# Nanobody variants against an Ig-like domain of human FGFRL1

Target, the Ig-like C2-type domain of human fibroblast growth factor receptor-like 1: PKMADKVVPRQVARLGRTVRLQCPVEGDPPPLTMWTKDGRTIHSGWSRFRVLPQGLKVKQVEREDAGVYVCKATNGFGSLSVNYTLV

Starting nanobody, numbered sequentially along the chain: QVQLVESGGGSVQAGGSLRLSCAASGVTGELLRMGWFRQAPGKQREFVAAIDMLDGKTYYADSVKGRFTITRDNAKNTMYLQMDSLKPEDTAVYYCNAIIAYPDEGLFDYWGQGTQVTVSS

Predicted structure:
């Protein structure tokens, strides 16, 4: 996989707003991605979090959403990670 | 432990067909994608085909589109590659790949040992 766009590692969000963290990876085959927050995998059971094909949406940001978010992507030719710090 | 076992390789004349299988065992995470890669002597490994195990979406390298068909059997954690209209250029070791997700650990790639496919002119 490879990065299609430049990313900004430090992300600032306002309480109650929605923030989107990008994971603009490309490849053939298109990479699979997975997001973690502080080492915990974000999945469909996380109520304010929506995993999208090239990003993560954090709805109605709360103070506890601050932390380190990592997007890991792989397509079988190796893997790529993108790190964000949300404040 | 996750194990991927390939089968179905062999020798065939150009224009012929082969069907490869890959069975995944020991899967305790979520099996997201299985695929085939190949490596000819002196060349780098290349992508051949893949299938997403949840929704069945398929992906093919341009060099095999229209000739190869990938399918899945989720009950057996097995994928198949039907290879038709084989060419000498398809000669390679074919490797099974699986991408498995584990809660709180992430995505992991697993590889089989490979099966030889030889296409004679």
């Amino acid at each position: 996989p490879k990065m299609a766009d430049k990313v900004v590692p430090r992300q600032v969000a306002r309480l109650g707003r929605t923030v989107r963290l990008q994971c603009p990876v490309e490849g053939d085959p298109p990479p699979l991605t997975m997001w973690t927050k502080d080492g915990r995998t974000i999945h469909s059971g996380w109520s304010r979090f929506r995993v999208l094909p090239q990003g993560l949406k954090v709805k109605q940001v709360e103070r506890e959403d601050a932390g380190v978010y990592v997007c890991k992507a792989t397509n079988g030719f190796g893997s790529l990670s993108v790190n964000y710090t949300l404040v | 432990q996750v194990q991927l076992v390939e089968s179905g390789g062999g020798s065939v004349q150009a224009g012929g067909s082969l069907r490869l299988s890959c069975a995944a065992s020991g899967v305790t995470g979520e099996l997201l994608r299985m695929g085939w890669f190949r490596q000819a002597p002196g060349k780098q490994r290349e992508f051949v085909a893949a299938i997403d195990m949840l929704d069945g979406k398929t992906y093919y390298a341009d060099s095999v589109k229209g000739r190869f068909t990938i399918t899945r059997d989720n009950a057996k954690n097995t994928m198949y590659l039907q290879m038709d209209s084989l060419k000498p250029e398809d000669t390679a070791v074919y490797y099974c790949n699986a991408i498995i997700a584990y809660p709180d650990e992430g995505l992991f790639d697993y590889w089989g040992q490979g099966t030889q496919v030889t296409v004679s002119s």

All structures and binding effects described here were predicted by computation, not measured.

1. N97T/G106V/L107Y/D109N, all in CDR3, lowered predicted affinity relative to the starting design, the initial parent. In the parent, Leu107 lay against target Leu32, Thr33, Met34 and Thr74, and Asp109 hydrogen-bonded to target Thr74. The variant had no reliable pose, so the loss could not be traced to any one replacement.

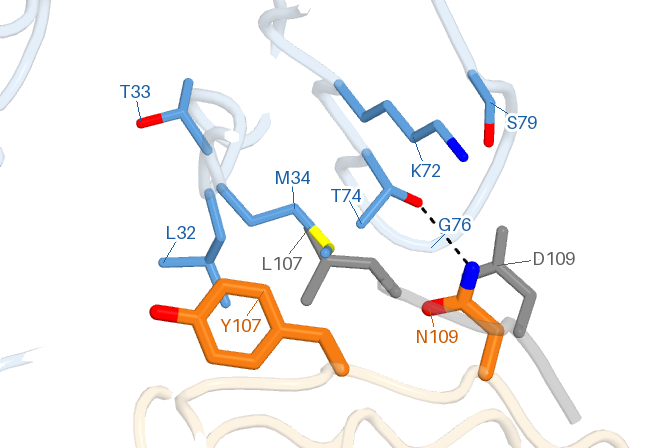
L107Y and D109N near target Leu32, Met34 and Thr74, with old side chains in gray, new ones in orange and target residues in blue. Each close-up shows one of several predicted models, with close polar atoms joined by dashes; the text goes by what most predictions agree on, which may be fewer bonds.

2. With R33Y in CDR1, computed binding went down sharply. Arg33 had hydrogen-bonded to the backbone of target Pro30 while resting against target Leu32, and the variant could not be placed with confidence. A rigid tyrosine probably cannot reach that backbone as the long, flexible arginine does.

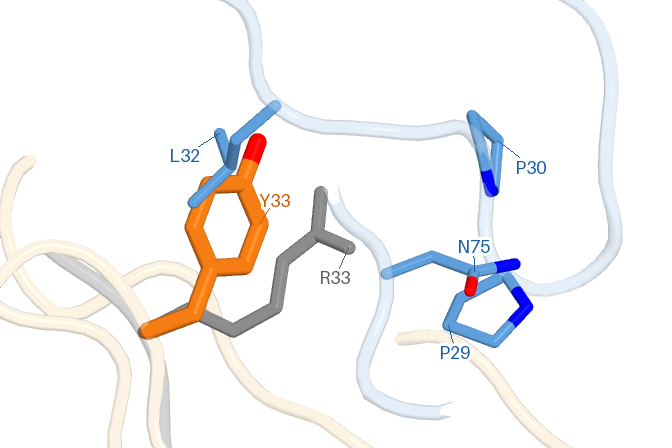
R33Y overlaid on the parent's pose, with target Pro29, Pro30 and Leu32.

3. D104N/G106I in CDR3 made the modelled interaction weaker. The parent's Asp104 bonded through its backbone to target Thr41, and Gly106 grazed target Met34 and Thr41. The variant's pose was uncertain, but a branched side chain in place of glycine may have crowded the loop or restricted its shape.

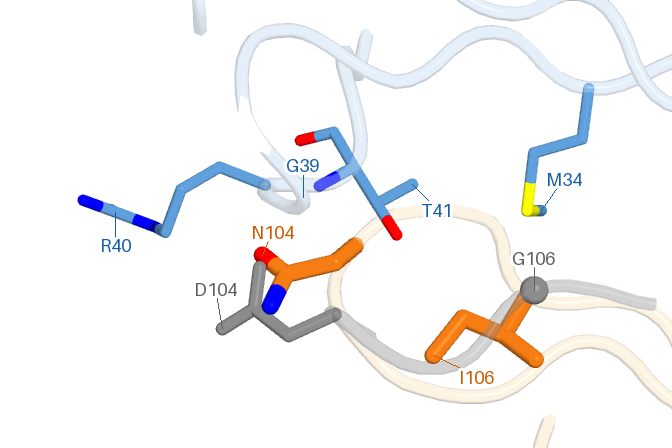
D104N and G106I overlaid on the parent's pose, with target Met34, Arg40 and Thr41.

4. L32W/D52E improved the modelled interface, and this variant became the parent. In CDR1, the binder's Leu32 had packed only against the target's Leu32, whereas Trp32 also reached target Met34. Position 52 in CDR2 just brushed target Leu32 with either side chain. Wider coverage of this hydrophobic strand by the indole is a plausible explanation, although the replacements were not tested separately.

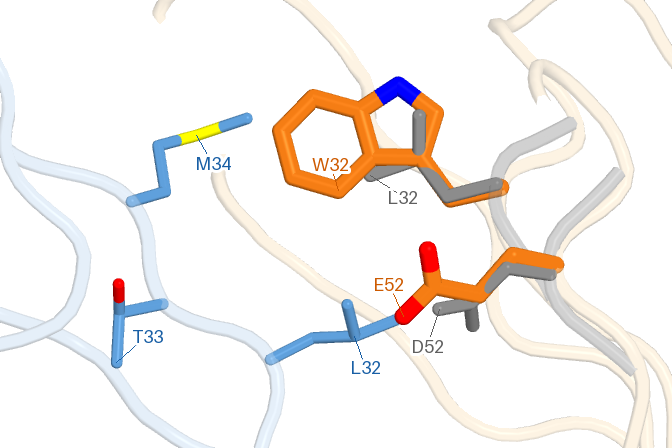
L32W and D52E beside target Leu32, Thr33 and Met34.

5. For E52D/D109L, predicted affinity was lower. The return to Asp52 left its marginal contact unchanged. Asp109 had packed against and hydrogen-bonded to target Thr74, but Leu109 lay against target Gly76 instead. The binder's Asn97 gained a bond to the Gly76 backbone, which may not have made up for leaving the threonine hydroxyl without its partner.

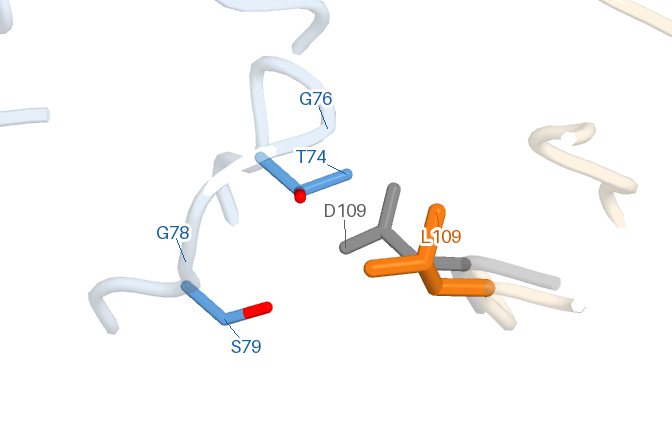
D109L near target Thr74 and Gly76.

6. D104N alone left computed binding about level, and the parent was kept. Asn104 preserved the hydrogen bonds to target Thr41 but lost the aspartate's packing against target Arg40. The negative charge thus seemed dispensable, which pointed to G106I as the likelier problem in variant 3.

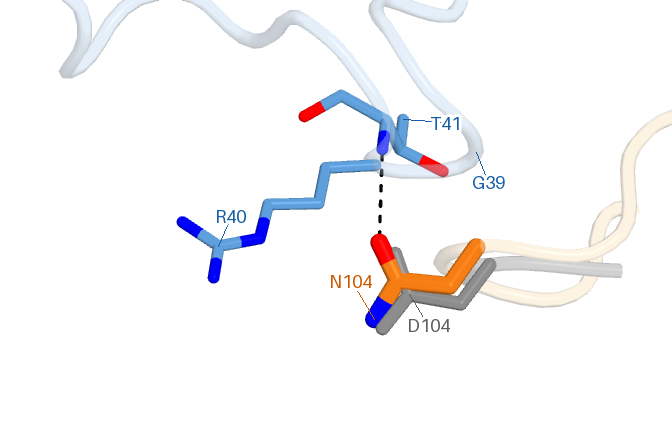
D104N beside target Gly39, Arg40 and Thr41.

7. With N97L/A101L in CDR3, the modelled interface deteriorated. The leucines turned glancing contacts into packing, Leu97 on target Gly76 and Leu101 on target Met34. However, the binder's Trp32 lost Met34, and Asp104 lost its bonds to target Thr41, which bonded to the backbone of the binder's Pro103 instead. The added bulk seems to have displaced more useful contacts.

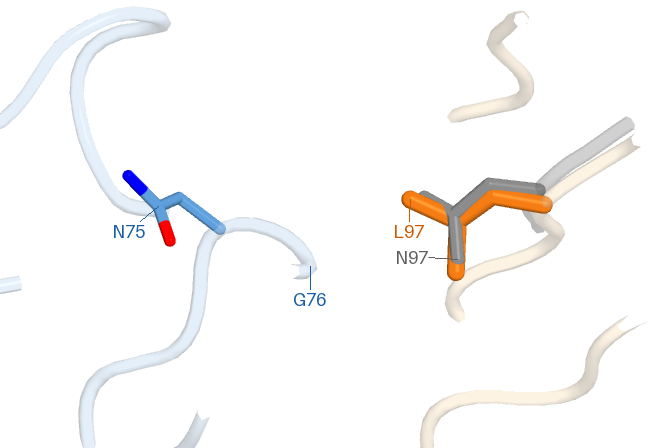
N97L near target Asn75 and Gly76.

8. E105Q in CDR3 made no appreciable difference to predicted affinity and was not adopted. Glutamate and glutamine both only skimmed target Lys72, so there was apparently no important salt bridge to lose.

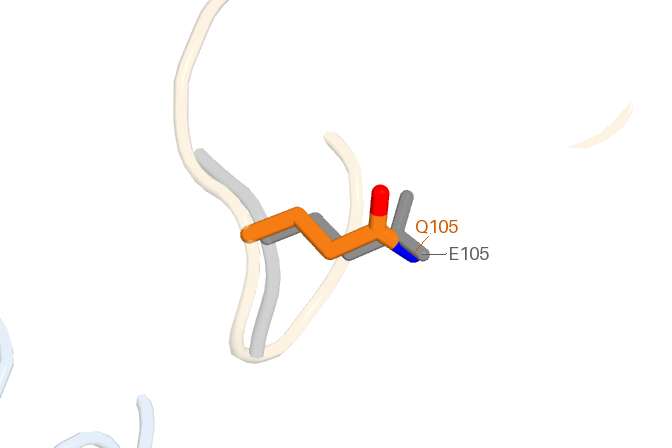
E105Q, with no target residue close enough to be drawn.

9. R33I/Y59H made the modelled interaction much weaker. In the parent, Arg33 bonded to the backbone of target Pro30, and Tyr59 in CDR2 packed against the same proline. No dependable pose emerged for the variant. Isoleucine cannot donate a side-chain hydrogen bond, and histidine offers a smaller ring, so either may have contributed.

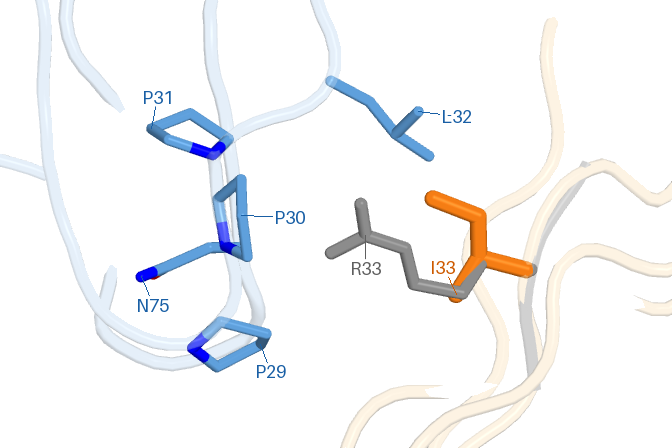
R33I overlaid on the parent's pose, with target Pro29, Pro30 and Leu32.

10. Computed binding went up with L54G/D104N/E105Q/L107P, which became the parent. Leu107 had spread over target Leu32, Thr33, Met34 and Thr74, whereas Pro107 sat against target Lys72 and Thr74. Asn104 left target Arg40 but added hydrogen bonding to target Thr41, and Gln105 grazed target Met34 as well as Lys72. Position 54 in CDR2 had no lasting contact before or after. Since D104N and E105Q had each been neutral, the gain may have come from proline stiffening CDR3, from Gly54, or from the combination.

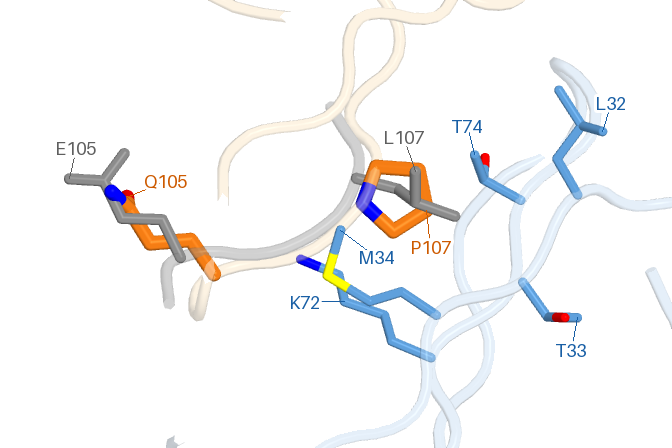
L107P and E105Q near target Met34, Lys72 and Thr74.

11. P103H in CDR3 lowered predicted affinity. Pro103 had hardly touched target Thr41, while His103 formed a backbone hydrogen bond to it. The new bond does not explain a loss; the proline may have been helping to hold the loop's shape.

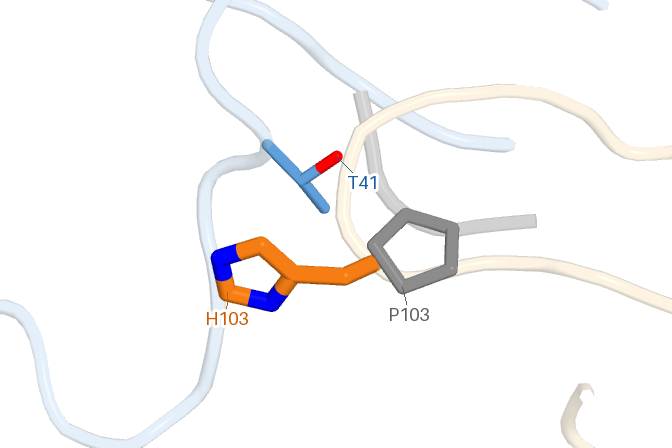
P103H beside target Thr41.

12. The modelled interface deteriorated severely with N104Q/G106F. Asn104 had bonded to target Thr41 through both backbone and side chain, and Gly106 had lain just within reach of target Met34 and Lys72. The variant's placement was unresolved. A longer amide could have disturbed the bonding, and as in variants 1 and 3, a side chain at 106 may not have fitted.

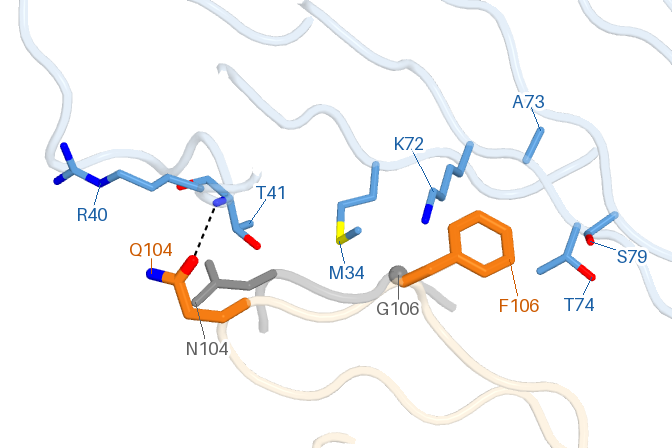
N104Q and G106F near target Met34, Thr41 and Lys72.

13. I99M/Y102E in CDR3 sent computed binding far down. Ile99 had nestled against target Leu32, Thr74 and Asn75, while Tyr102 made only light contact with target Met34. With no trustworthy pose, the cause stayed open: methionine may have fitted less snugly, or a charge may have been unwelcome near the hydrophobic Met34.

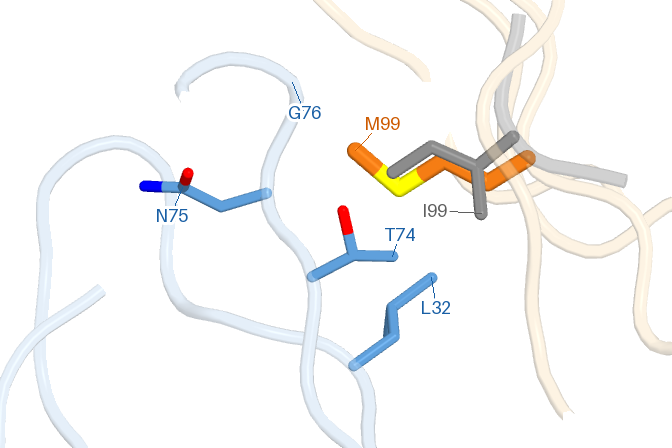
I99M among target Leu32, Thr74 and Asn75.

14. After F108L in CDR3, the modelled interaction was weaker. Phe108 had only grazed target Lys72, and Leu108 made no persistent contact. So small a change at the interface hardly explains the result, and the ring may instead have supported the loop from within.

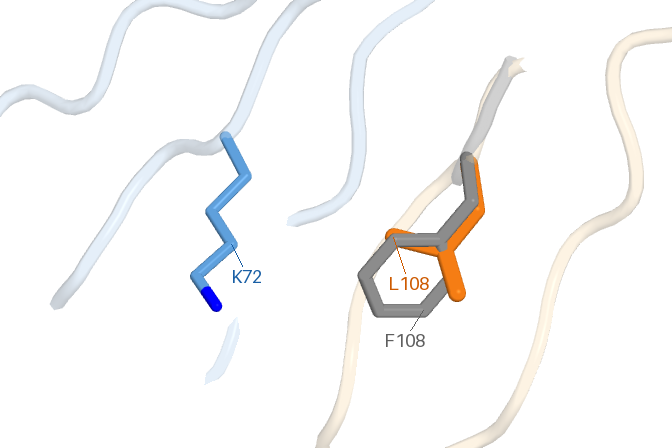
F108L near target Lys72.

15. E52D/N104D/Q105E/P107L, which restored the starting residues at these positions, gave lower predicted affinity. Leu107 regained its broad packing on target Leu32, Thr33 and Met34, and the binder's Tyr59 picked up target Pro29. However, Asp104 bonded less extensively to target Thr41, Glu105 drifted out of contact, and Asp109 lost a bond to the backbone of target Gly76. Asp52 remained marginal. The polar contacts may have mattered more than the wider packing, and Gly54 alone did not preserve the earlier gain.

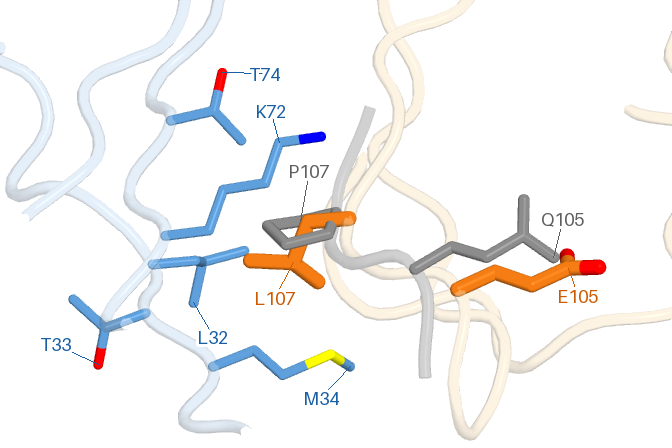
P107L and Q105E near target Leu32, Met34, Lys72 and Thr74.

16. Predicted affinity was much lower for R33M/Y59N, which replaced both binder residues that held target Pro30. The variant had no well-defined pose. Methionine approaches arginine's length but lacks its hydrogen-bond donors, and asparagine has no ring to lay against a proline, so both contacts were probably compromised.

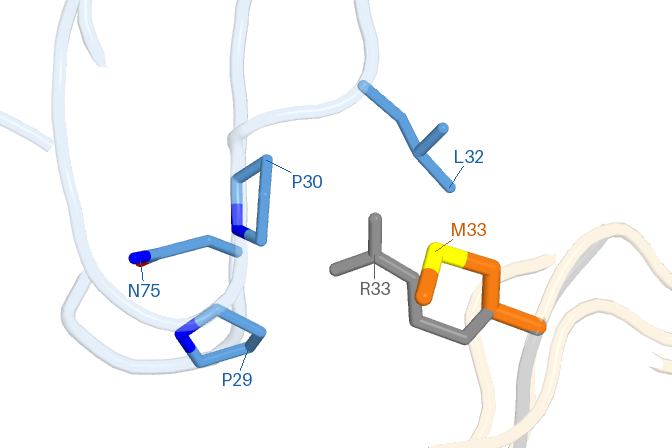
R33M overlaid on the parent's pose, with target Pro29, Pro30 and Leu32.

17. With R33I/Y59P/F108D/D109H, computed binding dropped steeply. The replacements removed Arg33 and Tyr59 from target Pro30, Phe108 from beside target Lys72, and Asp109 from its bonds to target Thr74 and Gly76. The pose was again uncertain, and the effects could not be separated, though losing Arg33 had been very costly even alone.

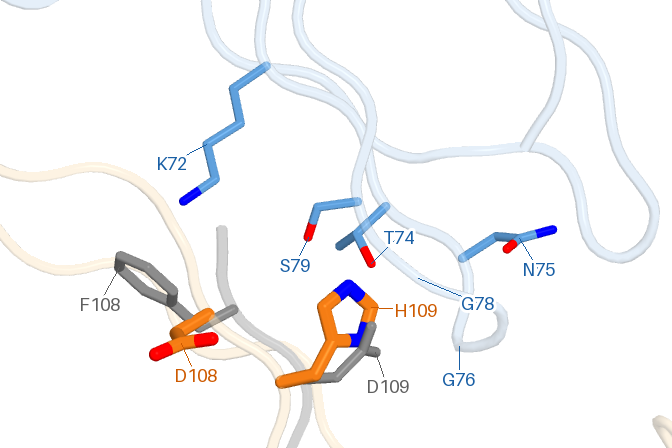
D109H and F108D overlaid on the parent's pose, with target Lys72, Thr74 and Gly76.

18. Y102I in CDR3 made the modelled interaction stronger and was carried forward. Isoleucine, like tyrosine, touched target Met34 only lightly, and the binder's framework Phe47 lost its packing on target Asp28. These contacts do not account for the gain, which might reflect a better-suited loop conformation.

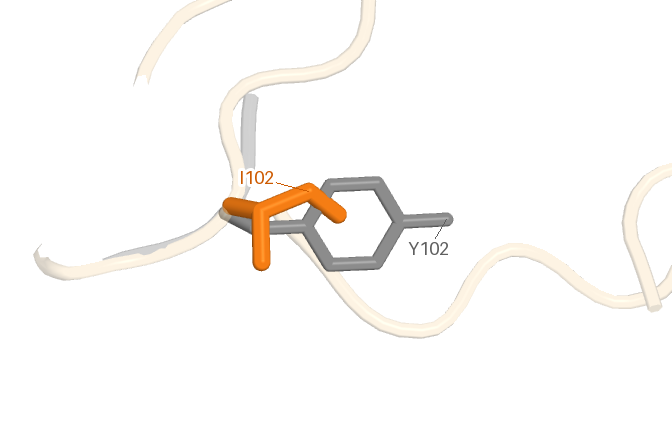
Y102I, with no target residue close enough to be drawn.

The best design was variant 18, carrying L32W/D52E/L54G/Y102I/D104N/E105Q/L107P. Its predicted affinity was far higher than the starting design's, and its interface was modelled with confidence.

Final nanobody: QVQLVESGGGSVQAGGSLRLSCAASGVTGELWRMGWFRQAPGKQREFVAAIEMGDGKTYYADSVKGRFTITRDNAKNTMYLQMDSLKPEDTAVYYCNAIIAIPNQGPFDYWGQGTQVTVSS

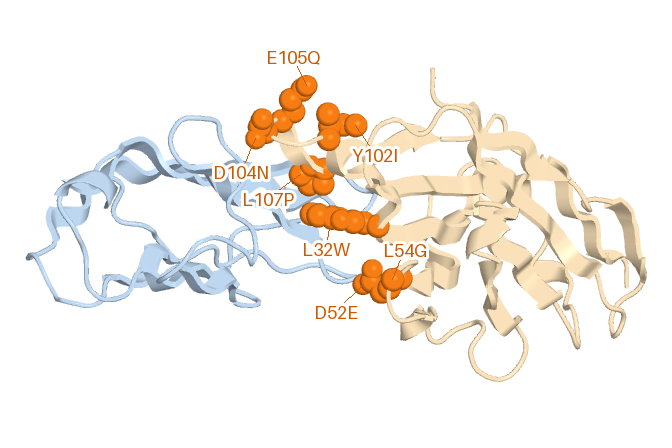
The whole final complex, with the target in pale blue, the binder in pale orange and side chains that differ from the start as orange spheres.

Against this target, the predictions favor nonpolar cover for the Leu32 to Met34 strand, supplied by the binder's Trp32 and by Ile99, which also reached target Thr74 and Asn75. At the target's proline-rich loop, they favor binder Arg33 to bond to the Pro30 backbone and aromatic Tyr59 to pack on that proline. Framework Phe37, Phe47 and Trp111, which were never varied, together covered target Pro29, Gly76 and Phe77.

In CDR3, the predictions favor short polar side chains at 104 and 109: asparagine or aspartate against target Thr41, and aspartate against target Thr74 and the Gly76 backbone. The best design paired these with compact Pro107 on target Lys72 and Thr74, and with Gln105, whose backbone bonded to Lys72. Ile102, Pro103 and Phe108 were preferred despite little contact. The predictions argue against replacing Arg33 and, less firmly because those replacements came in combinations, against enlarging Gly106, adding bulk at 97 and 101, or changing Ile99 or Asp109.